Designing an antibody against archaeal Rpo5

A protein surface crowded with charges poses an awkward chemical problem. Its polar groups are already well served by water, so a binder has to replace the hydrogen bonds it displaces and keep like charges apart. The site here, on the archaeal RNA polymerase subunit Rpo5, was such a surface, with an acidic patch near a helix and loop rich in lysine and arginine. The binder was an antibody Fv.

Target sequence: MAERLDPDVVLNHVLVPKHEVIDDEEEIEKILEELGVEKDDLPRIHTNDPVVVALSEKLGKRIKPGSLVKIVRDSPTAGKTVVYRVVTNPPE

Starting design: VH: EVQLQQSGTVLARPGASVKMSCKASGYTFTEHFMHWVKQRPGQGLEWIGTIYPGSGRTSYNQKFKGKAKLTAVTSASTAYMEVSSLTNEDSAVYYCTRDDPSSLIPLAYWGQGTSVTVSS VL: DVLMTQTPLSLPVSLGDQASISCRSSQSLVGGDGNSYLEWYLQKPGQSPKLLIYKASNRYSGVPDRFSGSGSGTDFTLKISRVEAEDLGVYYCFQDLKGPTFGGGTKLEIK

Predicted starting complex, target first:
């Protein structure tokens, strides 16, 4: 049982996808344009999600709504795959 | 409702350590960040660091790494800060303040402060 | 590291005057949703800081409408339309988008 793993160990494990935060508005707009999508087309992740909280702890800052979480997976069969989720507040 | 009750005034000698407390009530202690802030007499506010009591993980202002240590006891809903190797520069009021990861409104709730005076 | 610069450092006023306080950030405070994540606090003597404004222009609950925040990106202003005695103290800007940082403070005091 690895319930007490360091966030860095969890985020960097070979079988666990690598997570990055993009919070610059101009960079986000470029990514959305390259993908040909709107933010509303992307899957959501909440500000209080354990992954987002762990990224906040690692980065020493709050992750605000509208940021993107970039998930990078290395796969022996598919090569490198990249997906994005948009950070949102949980419903009140 | 939400309350942060801090421990009392400390008089300390140079070279000693002080450990102060911040007892939280009125919310789920393990689901919110707790920040610590320093204010020297007549000076501004300076962020020290943050703890997430649900994980016990911390993040520090580089200036305070090795000087301050943040911990939490979840069964007591209490956050602690220990300041070590005290000098006159550590004489200050220290605040705890809550940060809700699900909220757009940061740092709305503050403790009353703990005054630390370091004198020879 | 983000540098938060407040001007002026001290602002002497007469009661009833309009007051204006500036905060500048060395980096943009615009988040991915287009909001500017800049807060204003007032600290009265002997008290904890009190939140006045969040996200640059939103008044916190219970804050009088004589307080208004404006600006975006890197340049922000707090205005008090008619200063009252209870408004005296030190004003701080704050951001946590780039890691929590307070401005140096502006002391609002009687002329």
């Amino acid at each position: 049982m690895a319930e007490r793993l360091d966030p860095d160990v969890v985020l960097n494990h070979v079988l666990v996808p690598k997570h990055e935060v993009i919070d610059d508005e101009e960079e986000i707009e470029k990514i959305l344009e390259e993908l040909g999508v709107e933010k509303d087309d992307l899957p959501r992740i909440h500000t209080n999600d354990p992954v987002v909280v762990a990224l906040s702890e690692k980065l020493g800052k709050r992750i605000k709504p509208g940021s993107l979480v970039k998930i990078v997976r290395d796969s022996p069969t598919a090569g490198k795959t990249v997906v994005y989720r948009v950070v949102t507040n949980p419903p009140e | 409702e939400v309350q942060l009750q801090q421990s009392g005034t400390v008089l300390a000698r140079p070279g000693a350590s002080v450990k102060m407390s911040c007892k939280a009530s009125g919310y789920t202690f393990t689901e919110h960040f707790m920040h610590w802030v320093k204010q020297r007499p007549g000076q501004g506010l300076e962020w020290i660091g943050t703890i997430y009591p649900g994980s016990g993980r911390t993040s520090y202002n580089q200036k305070f790494k090795g000087k301050a240590k943040l911990t939490a006891v979840t069964s007591a809903s209490t956050a602690y800060m220990e300041v070590s190797s005290l000098t006159n520069e550590d004489s200050a009021v220290y605040y705890c303040t809550r940060d809700d990861p699900s909220s757009l409104i940061p740092l709305a709730y503050w403790g009353q402060g703990t005054s630390v005076t370091v004198s020879s | 590291d983000v540098l938060m610069t407040q001007t002026p450092l001290s602002l002497p006023v007469s009661l009833g005057d309009q007051a204006s306080i500036s905060c500048r950030s060395s980096q943009s405070l615009v988040g991915g949703d287009g909001n500017s994540y800049l807060e204003w606090y007032l600290q009265k003597p002997g008290q904890s800081p009190k939140l006045l404004i969040y996200k640059a222009s939103n008044r916190y609950s219970g804050v009088p409408d004589r307080f208004s925040g404006s600006g975006s990106g890197t340049d922000f202003t707090l205005k008090i339309s008619r200063v009252e005695a209870e408004d005296l103290g030190v004003y701080y800007c704050f951001q946590d988008l780039k890691g929590p940082t307070f401005g140096g403070g502006t002391k609002l005091e009687i002329k």

All structures and binding effects were computed, and none was measured. Numbering runs sequentially along each chain, with antibody residues marked VH or VL. Each mutant was built from, and compared with, the parent sequence, meaning the best design so far.

In the starting model, VH Phe33 and Tyr52 lay against the target helix carrying Val53 and Glu57. VH Asp99 formed a salt bridge with target Arg62, and VL Asp96 formed another with target Lys64.

The first mutant combined VH Asp100Gly with VL Tyr37Leu, and predicted binding was much weaker. The aspartate, in CDR-H3, had only grazed target Arg62, while the CDR-L1 tyrosine had rested against target Lys64. The mutant could not be placed reliably on the target. A looser loop or the missing ring might have been responsible, but the pair did not separate them.

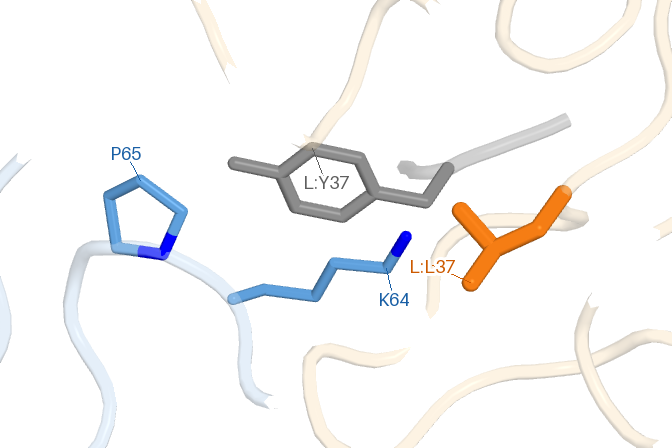
VL Tyr37Leu near target Lys64 and Pro65, with the old side chain gray, the new one orange and target residues blue. Throughout, dashed lines are the polar contacts of just the one model drawn; a bond that most other predictions lack is treated as absent in the text.

VH Phe33Leu with VH Tyr52Glu also weakened predicted binding sharply. Phe33, in CDR-H1, had covered target Val53, Ser56, Glu57 and Arg62, and Tyr52, in CDR-H2, had shared Val53 and Glu57. No dependable complex emerged. Plausibly, leucine offered too little surface or the new glutamate repelled Glu57.

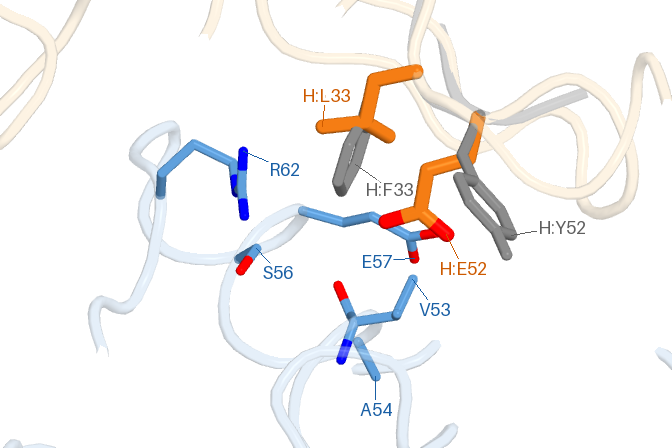
VH Phe33Leu and Tyr52Glu laid onto the parent's pose, beside target Val53, Ser56, Glu57 and Arg62.

With VH Arg57Lys and VL Pro100Gln, predicted binding became stronger. The CDR-H2 arginine had leaned on target Glu57; lysine kept that contact, reached target Pro7 and formed a salt bridge with Asp8. In CDR-L3, proline had brushed target Gly60, and glutamine lightly touched Leu59 through Lys61.

The whole antibody also shifted. VH Glu31 gained a backbone hydrogen bond to target Arg62, and VH Phe33 spread onto Gly60 and Lys61, while a few contacts, including those with target Val53 and Thr47, were lost. The benefit may have come from this new seating. Both changes entered the parent sequence.

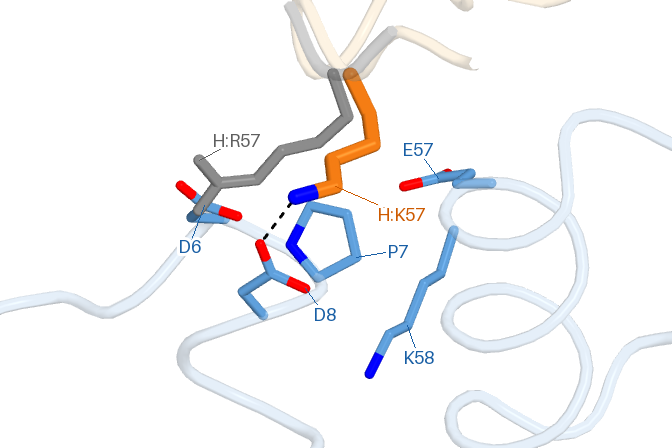
VH Arg57Lys near target Pro7, Asp8 and Glu57, with the old binder laid onto the new pose.

VL Tyr37Lys, made alone, left predicted binding far weaker. Like tyrosine, the lysine lay against target Lys64, but it brought a positive charge close to another. The pose moved, and Lys64 lost both its salt bridge with VL Asp96 and its contact with VL Leu97. Repulsion was a likely contributor, along with loss of the flat ring that had supported the target's side chain.

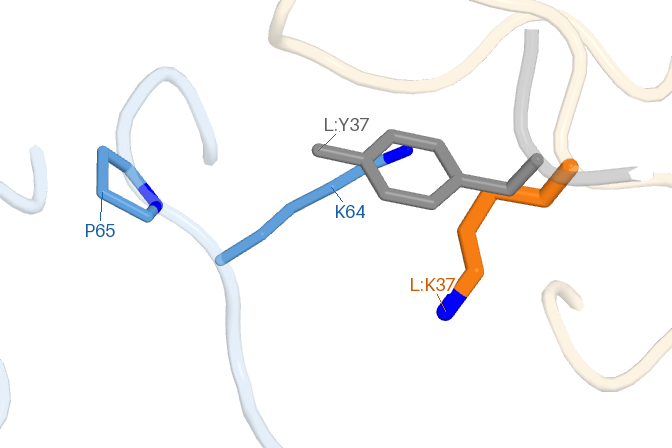
VL Tyr37Lys beside target Lys64 and Pro65.

Next came VH Thr50Val and VH Ser55Thr, both in CDR-H2, and predicted binding fell steeply. Thr50 had sat against target Gly60, while Ser55 had touched target Pro7 and hydrogen-bonded to Glu57. The mutant had no trustworthy pose. Valine removed a hydroxyl and threonine added a methyl beside one, so either small change might have upset a close polar fit.

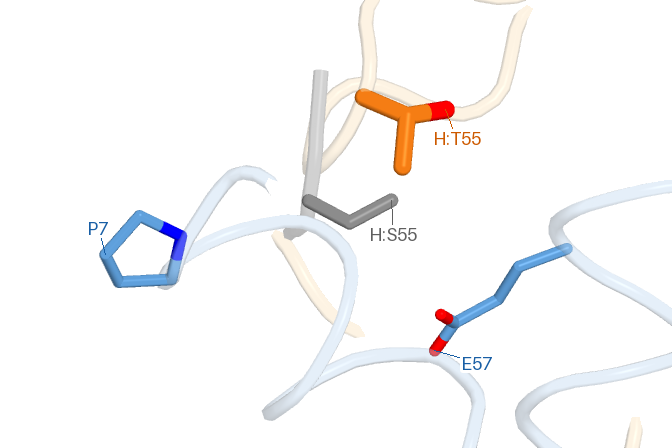
VH Ser55Thr near target Pro7 and Glu57.

The single change VH His32Tyr gave stronger predicted binding and was carried forward. Both rings at this CDR-H1 position made only glancing contact with target Arg62, and elsewhere VH Leu104 lost its contact with target Lys64. The contacts did not explain the gain.

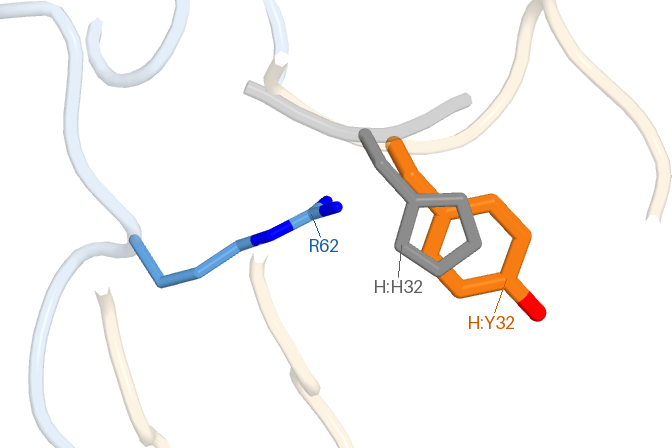
VH His32Tyr near target Arg62.

Pairing VH Ser59Gly with VL Tyr37Val made predicted binding much weaker. The CDR-H2 serine had skimmed target Lys58, Leu59 and Gly60, and the tyrosine had still supported Lys64. No convincing pose remained. Although the glycine could have contributed, leucine, lysine and valine at VL 37 had now all appeared in much weaker mutants, suggesting that the ring mattered.

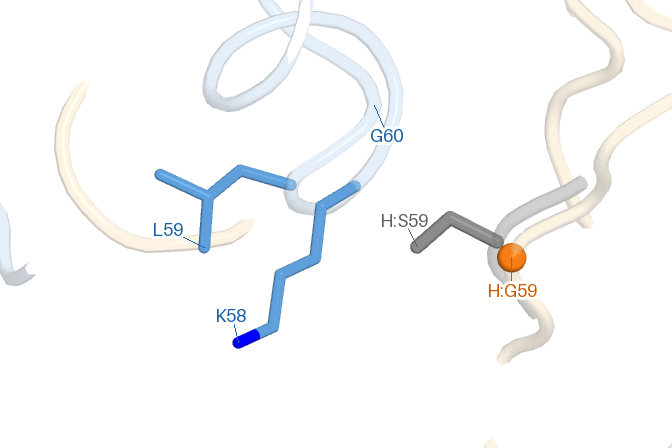
VH Ser59Gly laid onto the parent's pose, near target Lys58, Leu59 and Gly60.

VH Tyr52Asn together with VH Ser102Glu strengthened predicted binding. Tyrosine had simply lain against target Glu57, whereas asparagine kept the contact and added a hydrogen bond, as suits an amide facing a carboxylate. Neither residue at 102, in CDR-H3, touched the target consistently. VH Thr50 gained a hydrogen bond to the backbone of target Gly60, while VH Phe33 left Gly60 and VH Leu104 left Arg62. The asparagine offered the more visible explanation, but it was not isolated, and both changes joined the parent sequence.

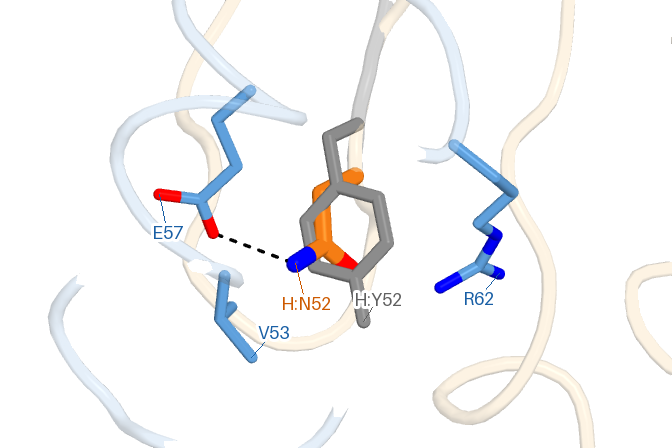
VH Tyr52Asn among target Val53, Glu57 and Arg62.

For VH Tyr32Phe with VL Asp33Thr, predicted binding was far weaker. Tyr32 had been at the fringe of target Arg62, and Asp33, in CDR-L1, at the fringe of target Pro65 and Gly66. The mutant yielded no reliable complex, a result those faint contacts could not account for.

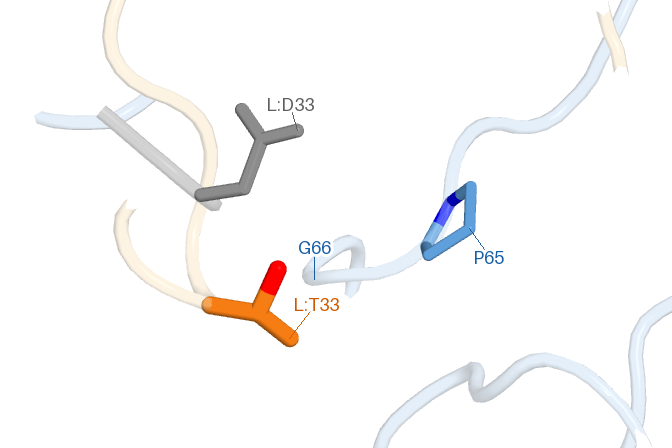
VL Asp33Thr near target Pro65 and Gly66.

VH Asp99Glu and VL Val30Leu left predicted binding essentially unchanged. The longer CDR-H3 acid kept the salt bridge with target Arg62 and added some packing against it. In CDR-L1, leucine touched target Glu25 as valine had and preserved their backbone-to-backbone hydrogen bond, while VL Asp33 settled against target Pro65. With the essential chemistry conserved, the extra length seemed to bring little, and the parent sequence stayed.

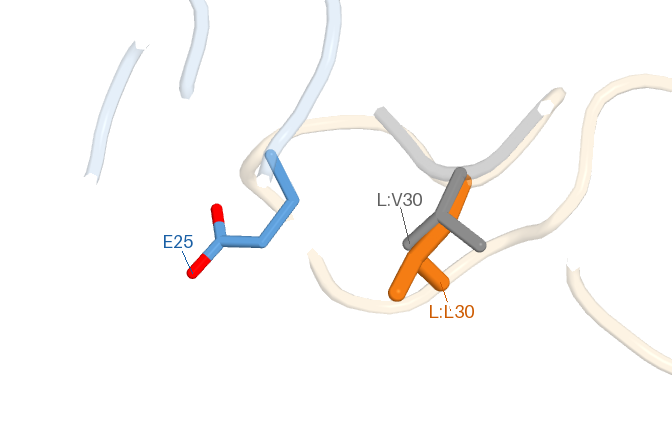
VL Val30Leu beside target Glu25.

Predicted binding was weaker with VH Asn52Phe and VH Pro106Ala. Phenylalanine still touched target Glu57 but could not hydrogen-bond to it, and neither residue at 106, in CDR-H3, made lasting target contact. The hydrogen bonds from VH Thr50 and Ser59 to the target backbone disappeared, as did a salt bridge between VL Lys98 and target Asp23. VH Phe33 and Leu104 regained some packing, apparently too little to compensate. An indirect effect of the alanine remained possible.

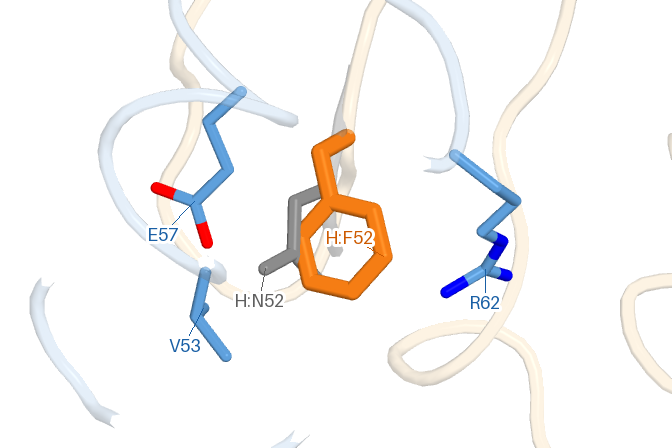
VH Asn52Phe among target Val53, Glu57 and Arg62.

VH Thr50Ser made no appreciable difference to predicted binding and was not kept. Threonine had pressed against target Gly60 and hydrogen-bonded to its backbone, while serine hardly reached it. That bond therefore seemed dispensable, at least with a small hydroxyl side chain in place.

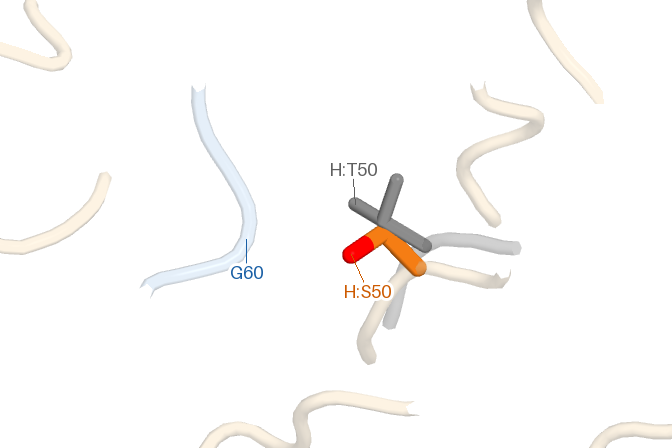
VH Thr50Ser near target Gly60.

Restoring two starting residues, through VH Asn52Tyr and VL Gln100Pro, weakened predicted binding. Tyrosine touched target Glu57 without the hydrogen bond. Glutamine had by now been bonding to the backbone of target Leu59 and Gly60, where proline made no stable contact. VH Thr50 and Ser59 again lost their bonds to the target backbone, as in the Phe52 mutant, hinting that a ring at 52 kept CDR-H2 from settling. The two reversals could not be weighed separately.

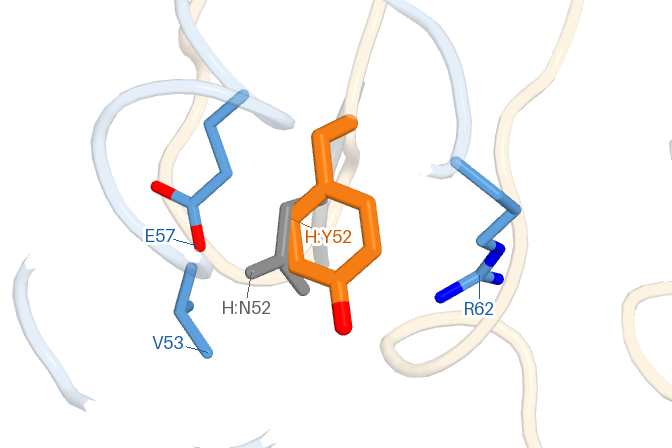
VH Asn52Tyr among target Val53, Glu57 and Arg62.

VH Phe33Pro with VL Asp96Arg produced a large drop in predicted binding. Phe33 had spanned target Ser56, Glu57, Lys61 and Arg62. Asp96, in CDR-L3, had made a backbone hydrogen bond to Lys61 and the salt bridge with Lys64. No credible pose was found. Removing the broad ring or reversing the charge beside a lysine could each have been enough.

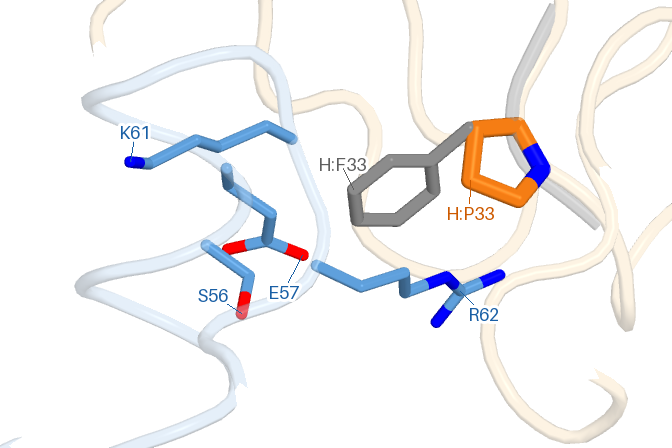
VH Phe33Pro laid onto the parent's pose, beside target Ser56, Glu57, Lys61 and Arg62.

When VH Tyr32Phe was combined with VL Gly31Arg, predicted binding was much weaker. Tyr32 had only brushed target Arg62, and the CDR-L1 glycine had just reached target Asp23 and Glu25. Despite those nearby acids, the arginine mutant had no dependable pose. The loop may have needed glycine's flexibility. Alternatively, since both Phe32 mutants fared poorly, the tyrosine hydroxyl may have had a role the contacts did not reveal.

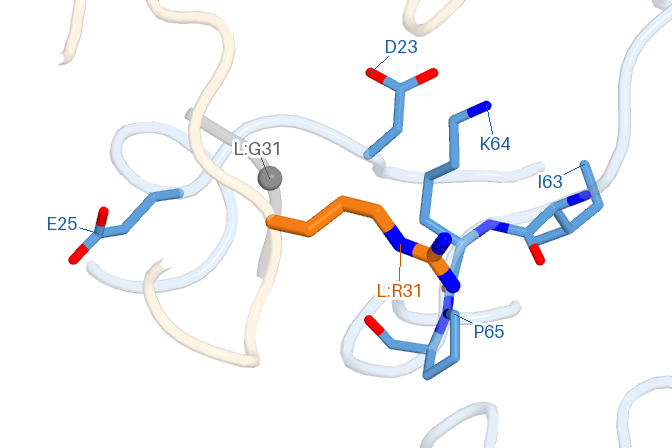
VL Gly31Arg near target Asp23, Glu25 and Lys64.

The best design overall carried VH His32Tyr, Tyr52Asn, Arg57Lys and Ser102Glu, plus VL Pro100Gln. Its predicted binding was far stronger than the starting design's, and its interface was modelled with confidence.

Final design: VH: EVQLQQSGTVLARPGASVKMSCKASGYTFTEYFMHWVKQRPGQGLEWIGTINPGSGKTSYNQKFKGKAKLTAVTSASTAYMEVSSLTNEDSAVYYCTRDDPESLIPLAYWGQGTSVTVSS VL: DVLMTQTPLSLPVSLGDQASISCRSSQSLVGGDGNSYLEWYLQKPGQSPKLLIYKASNRYSGVPDRFSGSGSGTDFTLKISRVEAEDLGVYYCFQDLKGQTFGGGTKLEIK

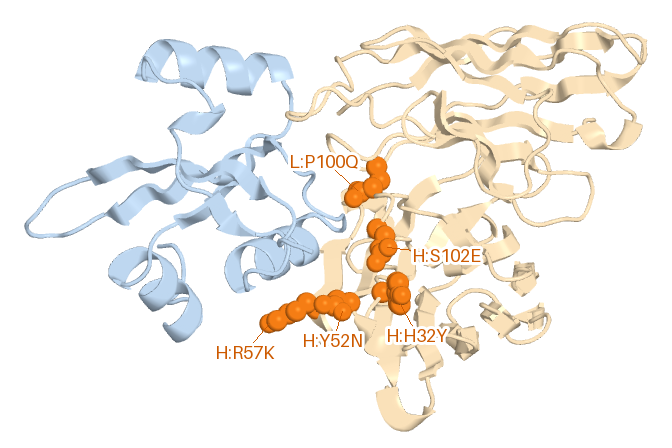
The final complex, with the target pale blue, the binder pale orange and side chains that differ from the start as orange spheres.

The predictions favored a binder that met target Glu57 with small hydrogen-bond donors, VH Asn52 and Ser55, and reached the backbone from Lys58 to Gly60 with polar groups such as VH Ser59 and VL Gln100. Target Arg62 was matched by an acid of either length at VH 99, and Lys64 by VL Asp96. The acidic patch of Asp23, Asp24 and Glu27 paired with VL Lys98, though that position was never varied.

Among these polar contacts, the predictions favored keeping aromatic rings at VH 33, across the end of the target helix, and VL 37, against Lys64. Tyrosine was also preferred at VH 32, for reasons that stayed unclear. The clearest thing to avoid was a positive charge beside target Lys64. With less certainty, because the changes came in pairs, the predictions also argued against a ring or an acid at VH 52 facing Glu57.